The target is the SCP2 domain-containing protein from Bacillota, and the sequence used here may be only one domain of it. The binder is a nanobody of 113 residues, numbered sequentially along the chain.

Target sequence: MTPDGATGSVTADDLTAILEDFKERANENRIVRKMLKDWTRNIQVTATDLGRVWTIVVDNGTVLRIAAGPVEPRHVHIQSDAEALAGIFRGEKNPVEEFSKGNLKFTGSARDEMRIDAVIQYIWDD

Starting nanobody sequence: QVQLQESGGGLVQPGGSLRLSCAASGTTIIYHLMGWYRQAPGKERELVASIVGTALPYYAESVEGRFTISRDNVKNTLYLQMNSLKPEDTAMYYCRDSRTRSWGQGTQVTVSS

Here is the predicted structure of the unmutated complex.
């Protein structure tokens, strides 16, 4: 059983753990913290095949928490199947490529979408 | 296949300016995390500046206020404008595309009185 191929399907608990790890990495990354300064957003993440929702709550440079379910107001909505979301937040899949394949939908401002993509790139740059 | 080609290095006096270019081919860099790194003899390679999409650029403390990173999306080219150059800026400068994990071969900058 290999780390990359160990899961046959991604569960809601897997995604929670992945998002919590992503939060920790974002908060420890000096460049990401500078990039998120003065930026407060609720980023809703929906795993369409699981029917489950999380919200990444960002408050002025800090990812405060990964909430179970929606948090208002919603500034950004990222929708995809659980496998794609897991790959994206682990830095294994490119969000732009998943979008172009029709596997991922972004809803929100283009500027916010670009910032989220940038954050992901900085977190997994290494 | 992705290729990054740096140019614009050279010998310059302290206080002078240089503009480095990094022409990219085999990929479109507009949304990629792009960076300039430098390595002086006997030292580790360090990040100098980076840019991604429309986010504010990042600069190392040692160059902030003196260097400006920018990108021309039509030419698919990354730039580093280096002003008020100091002898400690002497290094080989490398372009990196983090999305594709690609490096250029580097361009030498030498600041000498």
């Amino acid at each position: 059983m290999t780390p990359d191929g160990a899961t046959g399907s991604v569960t809601a608990d897997d995604l929670t753990a992945i998002l919590e790890d992503f939060k920790e990495r974002a908060n420890e990354n000096r460049i990401v913290r500078k990039m998120l300064k003065d930026w407060t957003r609720n980023i809703q993440v929906t795993a369409t095949d699981l029917g489950r929702v999380w919200t990444i709550v960002v408050d002025n440079g800090t990812v405060l928490r990964i909430a179970a379910g929606p948090v208002e107001p919603r500034h950004v909505h990222i929708q995809s199947d659980a496998e794609a979301l897991a790959g994206i937040f682990r830095g294994e899949k490119n969000p732009v490529e998943e979008f172009s394949k029709g596997n991922l939908k972004f809803t929100g401002s283009a500027r916010d979408e670009m910032r989220i993509d940038a954050v992901i790139q900085y977190i997994w740059d290494d | 296949q992705v290729q990054l080609q740096e140019s614009g290095g050279g010998l310059v006096q302290p206080g002078g300016s240089l503009r480095l270019s990094c022409a990219a081919s085999g990929t479109t860099i507009i949304y990629h995390l792009m960076g300039w790194y430098r390595q002086a003899p006997g030292k580790e390679r360090e990040l100098v500046a980076s840019i991604v999409g429309t986010a504010l650029p990042y600069y190392a403390e040692s160059v902030e206020g003196r260097f400006t990173i920018s990108r021309d999306n039509v030419k698919n080219t990354l730039y580093l404008q280096m002003n008020s150059l100091k002898p400690e800026d002497t290094a080989m400068y490398y372009c990196r595309d983090s999305r594709t994990r690609s490096w250029g071969q580097g361009t030498q900058v030498t600041v000498s009185s």

The starting design sits on a mostly helical surface of the target. CDR1 and CDR2 cover the helical residues I31, K34, M114, A118, Q121 and Y122, while CDR3 reaches the loop residues N94 and D125. In CDR1, Y31 rests on M114 and L33 on Q121, Y122 and D125, and the backbone of each hydrogen-bonds to Q121. In CDR2, S50 hydrogen-bonds to Y122 and lies against it, V52 covers A118 and Y122, and Y58 spans I31 and K34 with a hydrogen bond to R30. In CDR3, R96 forms a salt bridge with D125, S98 a hydrogen bond with the same residue, and R99 contacts N94. Both the structures and the effects on binding described here are computed, taken from a structure prediction model's assessment of the interface; nothing has been measured.

Trial 1 combines three substitutions in the starting design: H to R at position 32, S to G at position 98 and R to K at position 99. Predicted binding is weaker, and the starting design remains the best design so far. Residue 32 has only marginal contact with Q121 before and after. G98 loses the hydrogen bond to D125, and K99 leaves N94 for a slight contact with E97. A new backbone hydrogen bond from Y59 to K34 does not offset this. Glycine has no side chain with which to hold D125, which may contribute, but the three effects cannot be separated.

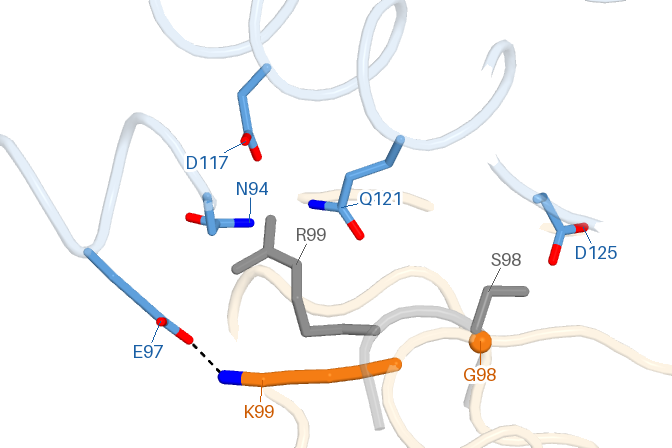
Trial 1, S to G at position 98 and R to K at position 99, with the old side chains in gray, the new ones in orange and target residues N94, E97, D117, Q121 and D125 in blue. The close-ups each come from a single predicted structure, whose polar contacts are dashed; a bond that most other predictions lack is treated as absent in the text.

Trial 2 makes one substitution, S to R at position 50. It is computed to be strongly unfavorable and is not kept. S50 is a small CDR2 residue that both hydrogen-bonds to Y122 and lies against it. With arginine there, the model no longer places the binder reliably, so no replacement contacts can be read. The likely reason is size: a long, charged side chain probably does not fit where serine sits close to the target.

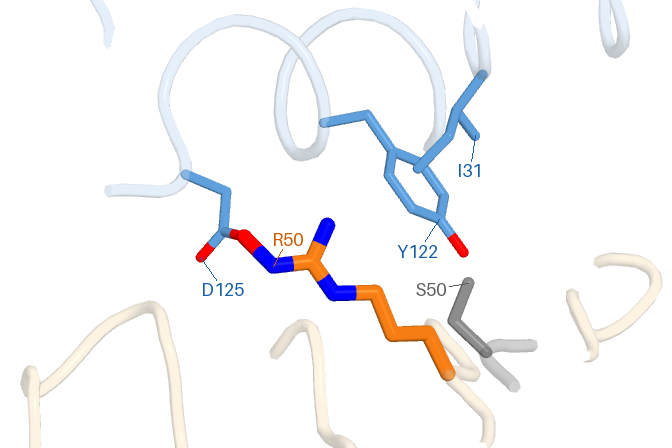
Trial 2, S to R at position 50, shown with target residues I31, Y122 and D125.

Trial 3 pairs Y to T at position 31 with G to N at position 53. The pair is expected to enhance affinity, and both substitutions are carried forward. T31 gives up the contact with M114 but keeps the backbone hydrogen bond to Q121. G53 had no steady contact with the target, whereas the side chain of N53 hydrogen-bonds to the backbone of M114 and also rests on that residue. Around it, V52 reaches Q121, A55 reaches M114 and L56 reaches M35, while R99 loses N94. Asparagine offers a polar side chain where glycine has none, a plausible source of the gain, although the trial does not isolate it from the change at position 31.

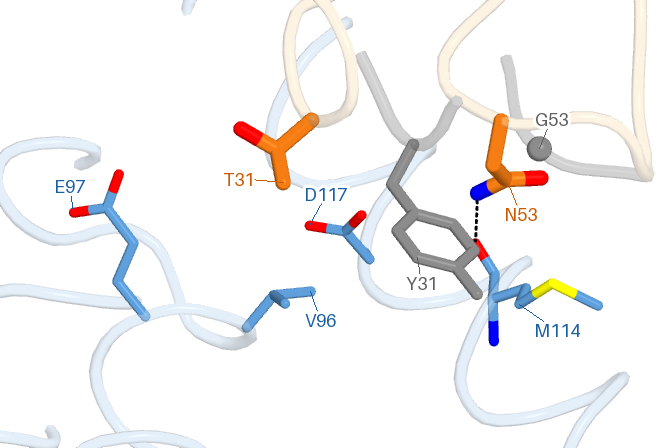
Trial 3, Y to T at position 31 and G to N at position 53, shown with target residues V96, E97, M114 and D117.

Trial 4 joins S to T at position 50 with R to H at position 96. A large predicted loss follows, and the best design so far stands. Before the change, S50 engages Y122 and R96 holds D125 through a salt bridge; afterwards, neither new residue is placed with confidence. Histidine is shorter than arginine and mostly uncharged at neutral pH, so it is probably a poorer partner for an aspartate. How much of the loss belongs to each position is not resolved here.

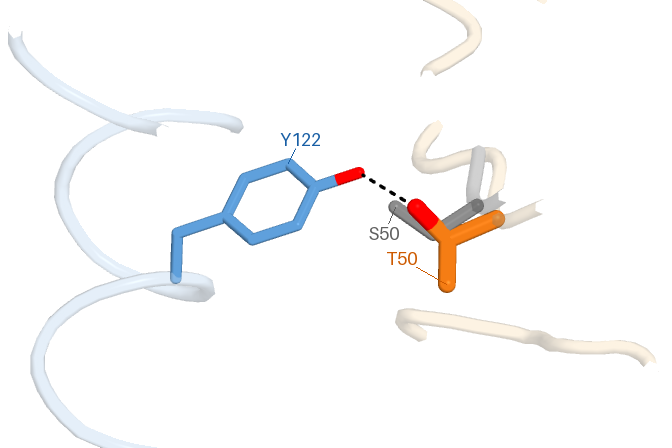
Trial 4, S to T at position 50, shown with target residue Y122.

Trial 5 introduces L to M at position 33, N to Y at position 53 and L to I at position 56. Together they are predicted to be highly deleterious, and none is retained. M33 still covers Q121, Y122 and D125, but its backbone hydrogen bond to Q121 is gone. Y53 keeps contact with M114 and gains D117, including a hydrogen bond, yet loses the bond to the backbone of M114. I56 no longer touches M35 or R115 steadily, and A55 comes away from M114. The larger tyrosine may displace the CDR2 loop, but the combination leaves that unproven.

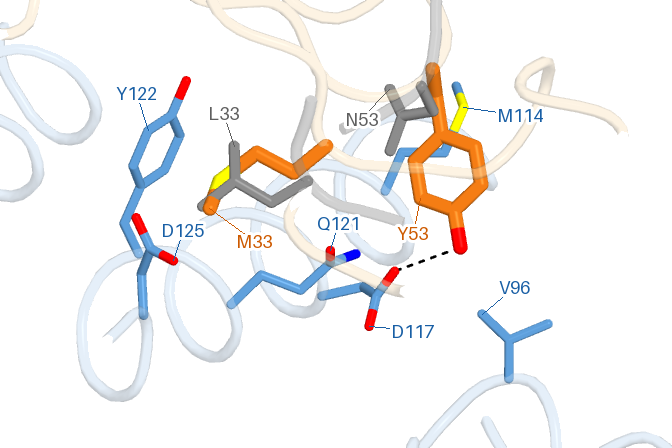
Trial 5, L to M at position 33 and N to Y at position 53, shown with target residues V96, M114, D117, Q121, Y122 and D125.

Trial 6 changes H to N at position 32, V to L at position 52 and Y to M at position 58. Predicted binding is far weaker, and the substitutions are dropped. H32 contributes little, but V52 lies on A118, Q121 and Y122, and Y58 covers I31 and K34. The variant has no dependable pose to compare. Methionine lacks the broad aromatic ring of tyrosine, which may matter over I31 and K34, though the share of each substitution is unknown.

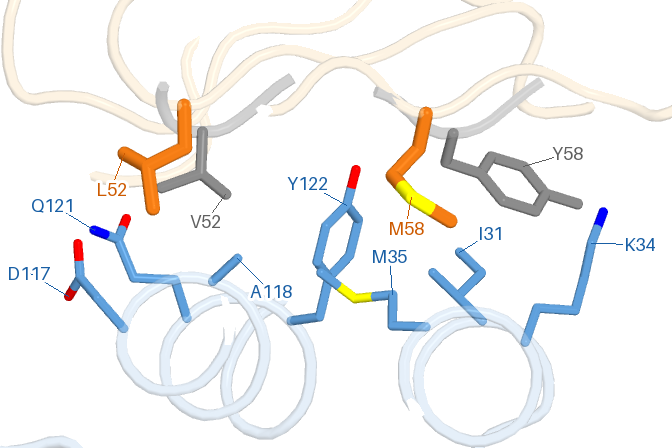
Trial 6, V to L at position 52 and Y to M at position 58, shown with target residues I31, K34, M35, D117, A118, Q121 and Y122.

Trial 7 tests S to T at position 50 alone. It is expected to reduce affinity, and serine stays. T50 keeps both the hydrogen bond to Y122 and the contact with it, so the loss does not arise from that pairing. Elsewhere, N53 loses its bond to the backbone of M114, Y59 its backbone bond to K34, and E64 its salt bridge with K34; T31 gains a contact with V96. The extra methyl group of threonine may be enough to shift the binder slightly.

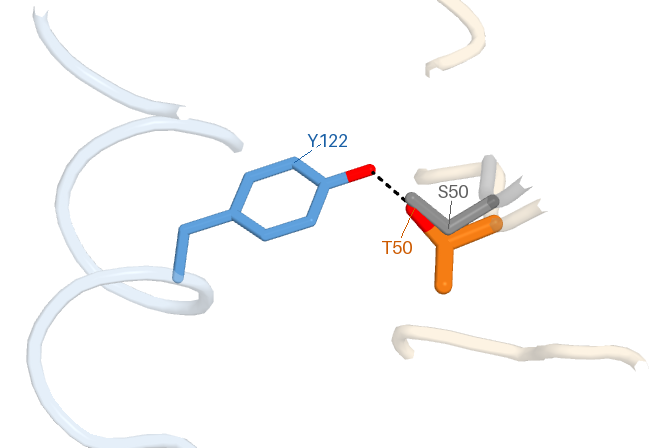
Trial 7, S to T at position 50 as a single substitution, shown with target residue Y122.

Trial 8 brings together N to D at position 53, Y to D at position 58 and Y to Q at position 59. The set is computed to be very unfavorable and is rejected. In the best design so far, N53 engages M114, Y58 covers I31 and K34, and the backbone of Y59 hydrogen-bonds to K34. None of the three replacements is confidently positioned. A small, charged aspartate is a poor substitute for tyrosine against the nonpolar I31, which may explain part of the result.

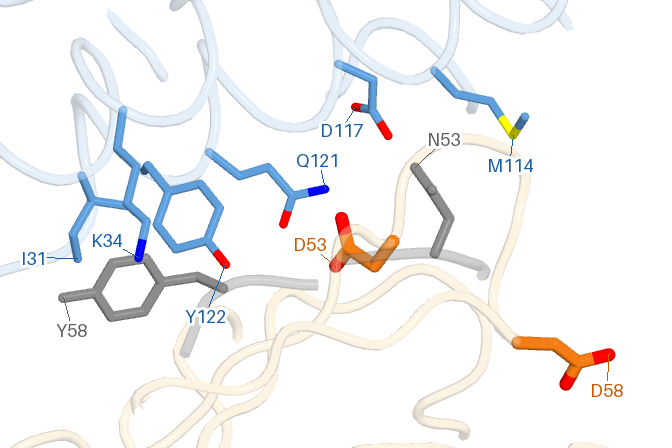
Trial 8, N to D at position 53 and Y to D at position 58, laid onto the earlier design's pose with target residues I31, K34, M114, D117, Q121 and Y122.

Trial 9 alters three CDR3 arginines: R to Y at position 96, R to N at position 99 and R to N at position 101. A large loss in affinity is predicted, and all three arginines remain. R96 pairs with D125 and R101 with D126 through salt bridges, while R99 makes only slight contact with G91, N94 and E97. The variant's own contacts are too uncertain to interpret. Removing three positive charges beside acidic target residues is a reasonable explanation, without showing which one matters most.

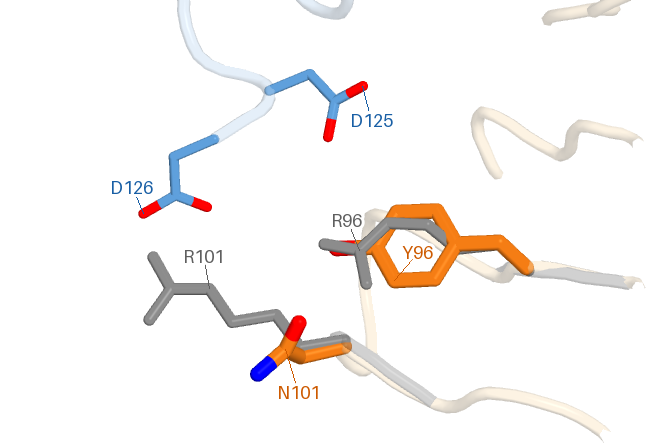
Trial 9, R to Y at position 96 and R to N at position 101, laid onto the earlier design's pose with target residues D125 and D126.

Trial 10 combines N to D at position 53, Y to H at position 58 and Y to F at position 59. Predicted binding again falls sharply, and the best design so far is unchanged. D53 still touches M114 but loses the hydrogen bond to its backbone. H58 retains I31 but not K34, and F59 has no steady contact. V52, A55 and E64 also lose contacts, with Q121, M114 and K34 respectively. S98 now touches D125, and R99 gains N94 and a salt bridge with D117, which evidently does not compensate. The smaller ring of histidine probably covers less surface than tyrosine, but the trial does not single out position 58.

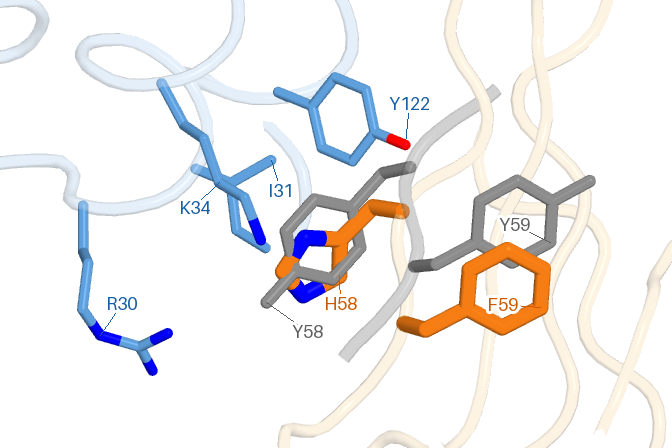
Trial 10, Y to H at position 58 and Y to F at position 59, shown with target residues R30, I31, K34 and Y122.

Trial 11 makes a single substitution, A to L at position 55. It is predicted to be beneficial, and L55 joins the best design so far. A55 touched only M114; L55 reaches both M114 and R115. In exchange, L56 loses R115 and Y59 its backbone hydrogen bond to K34. The larger nonpolar side chain likely buries more surface against M114, and here the gain belongs to one substitution.

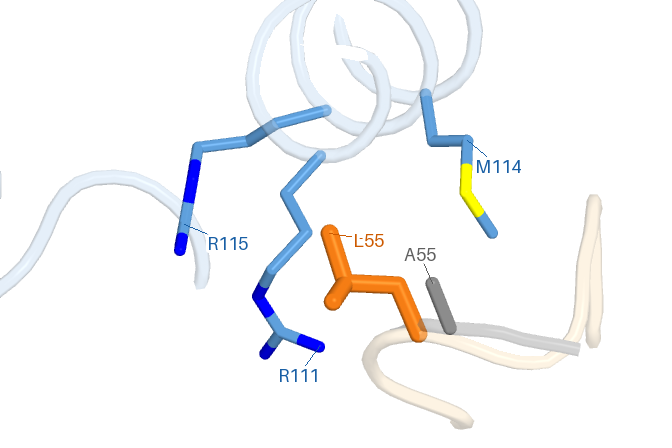
Trial 11, A to L at position 55, shown with target residues R111, M114 and R115.

Trial 12 places T to N at position 31 beside H to R at position 32. The pair is predicted to be neutral, and neither is carried forward. N31 loses the contact with V96 but preserves the backbone hydrogen bond to Q121. Residue 32 remains peripheral, grazing E97 and Q121 as histidine and only Q121 as arginine. The contact that persists is made by the backbone, which may be why the side chain matters little.

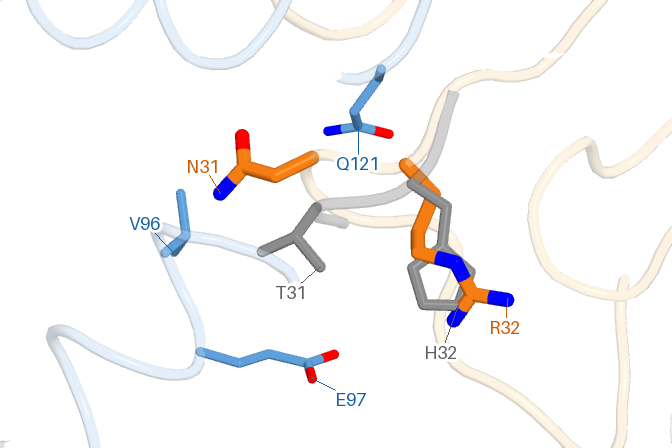
Trial 12, T to N at position 31 and H to R at position 32, shown with target residues V96, E97 and Q121.

Trial 13 replaces R with K at position 101. Predicted affinity is essentially unchanged, and arginine is kept for now. K101 maintains the salt bridge with D126, as expected of another positively charged side chain, and L56 regains contact with R115.

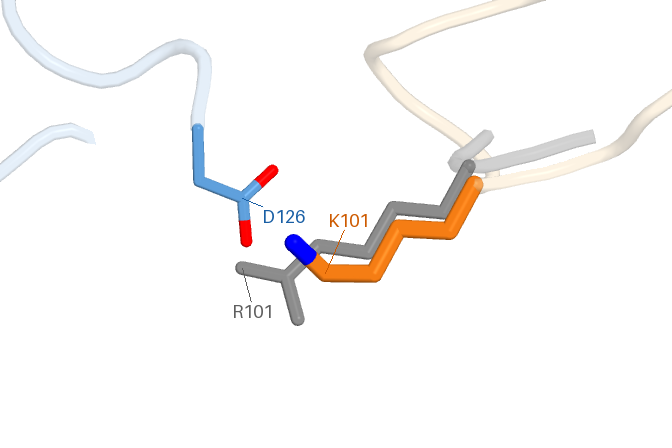
Trial 13, R to K at position 101, shown with target residue D126.

Trial 14 returns to position 96 with R to Y as the only substitution. It is computed to be strongly unfavorable, so R96 stays. The salt bridge with D125 gives way to a slight contact with D126. R99 forms its own salt bridge with D125 and L56 gains R115, but S98 loses its hydrogen bond to D125 and L33 its contact with Q121. Tyrosine carries no positive charge to pair with D125, the simplest explanation for the loss.

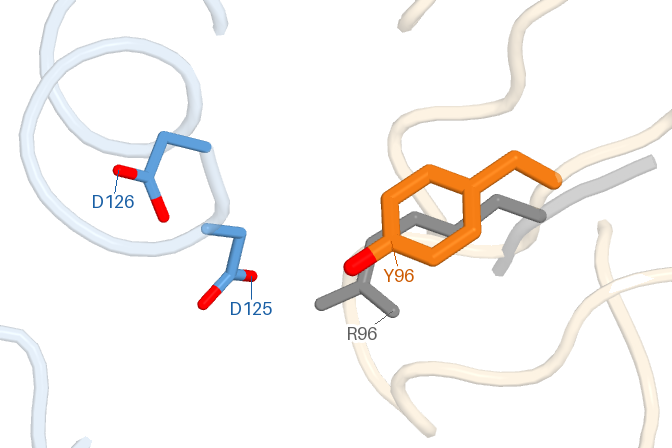
Trial 14, R to Y at position 96, shown with target residues D125 and D126.

Trial 15 unites T to N at position 31, T to P at position 54 and R to K at position 101. A predicted gain results, and all three are carried forward. The contacts do not account for it: N31 keeps only its backbone hydrogen bond to Q121, P54 grazes M114 just as T54 did, and K101 now barely meets D126 instead of forming a salt bridge. Only L56 gains, at R115. R101K alone was neutral, as was N31 alongside R32. Proline may steady the CDR2 loop by restricting its backbone, but P54 was never tested alone.

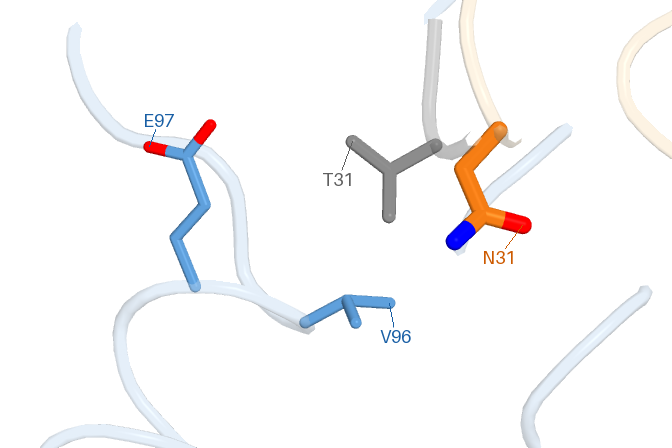
Trial 15, T to N at position 31, shown with target residues V96 and E97.

Trial 16 substitutes L to V at position 33. Predicted binding is weaker, and leucine is kept. V33 retains the backbone hydrogen bond to Q121 and touches A118, Q121 and Y122, but no longer reaches D125. V52 loses Q121 and Y122, and N53 loses its bond to the backbone of M114. New contacts from L47 to I31, S98 to D125 and R99 to N94 do not make up the difference. The shorter valine probably fills this central position less well.

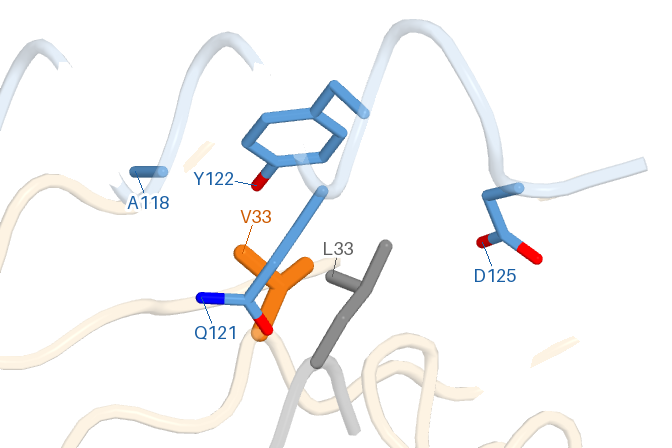
Trial 16, L to V at position 33, shown with target residues A118, Q121, Y122 and D125.

The overall best is therefore the design from trial 15, which differs from the start by Y31N, G53N, T54P, A55L and R101K. Its predicted binding is much stronger than that of the starting design, and its interface is modelled with confidence.

Final nanobody sequence: QVQLQESGGGLVQPGGSLRLSCAASGTTIINHLMGWYRQAPGKERELVASIVNPLLPYYAESVEGRFTISRDNVKNTLYLQMNSLKPEDTAMYYCRDSRTKSWGQGTQVTVSS

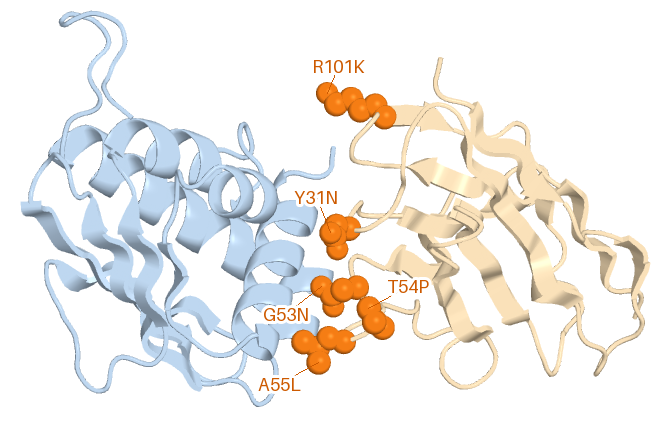
The whole final complex, with the target in pale blue, the binder in pale orange and the side chains that differ from the start as orange spheres.

Taken together, the predictions favor a binder whose CDR2 fits closely over the target's helices. Position 50 calls for a small serine against Y122: even threonine costs predicted affinity, and arginine costs far more. Position 55 favors a sizeable nonpolar side chain over M114, the clearest single gain. Asparagine at position 53 appears well suited to the backbone of M114; aspartate and tyrosine there occur only in losing combinations, so the case against them is suggestive. The same caution applies to tyrosine at position 58, which spans R30, I31 and K34, and to valine at position 52, over A118, Q121 and Y122.

In CDR1, leucine at position 33 is preferred to valine for covering Q121, Y122 and D125. Position 31 is more tolerant, since its lasting contribution is a backbone hydrogen bond to Q121. In CDR3, the acidic residues D125 and D126 favor positive charge nearby. Arginine at position 96 should be kept, because tyrosine alone is strongly unfavorable there, even though its salt bridge is not among the main contacts of the final model. Position 101 accepts lysine as well as arginine. S98, bonded to D125, and R99, which meets N94 and E97, are best left alone, though their replacements were tried only in groups. What the predictions advise against, then, is bulk at position 50, a shortened side chain at position 33 and the loss of positive charge at position 96.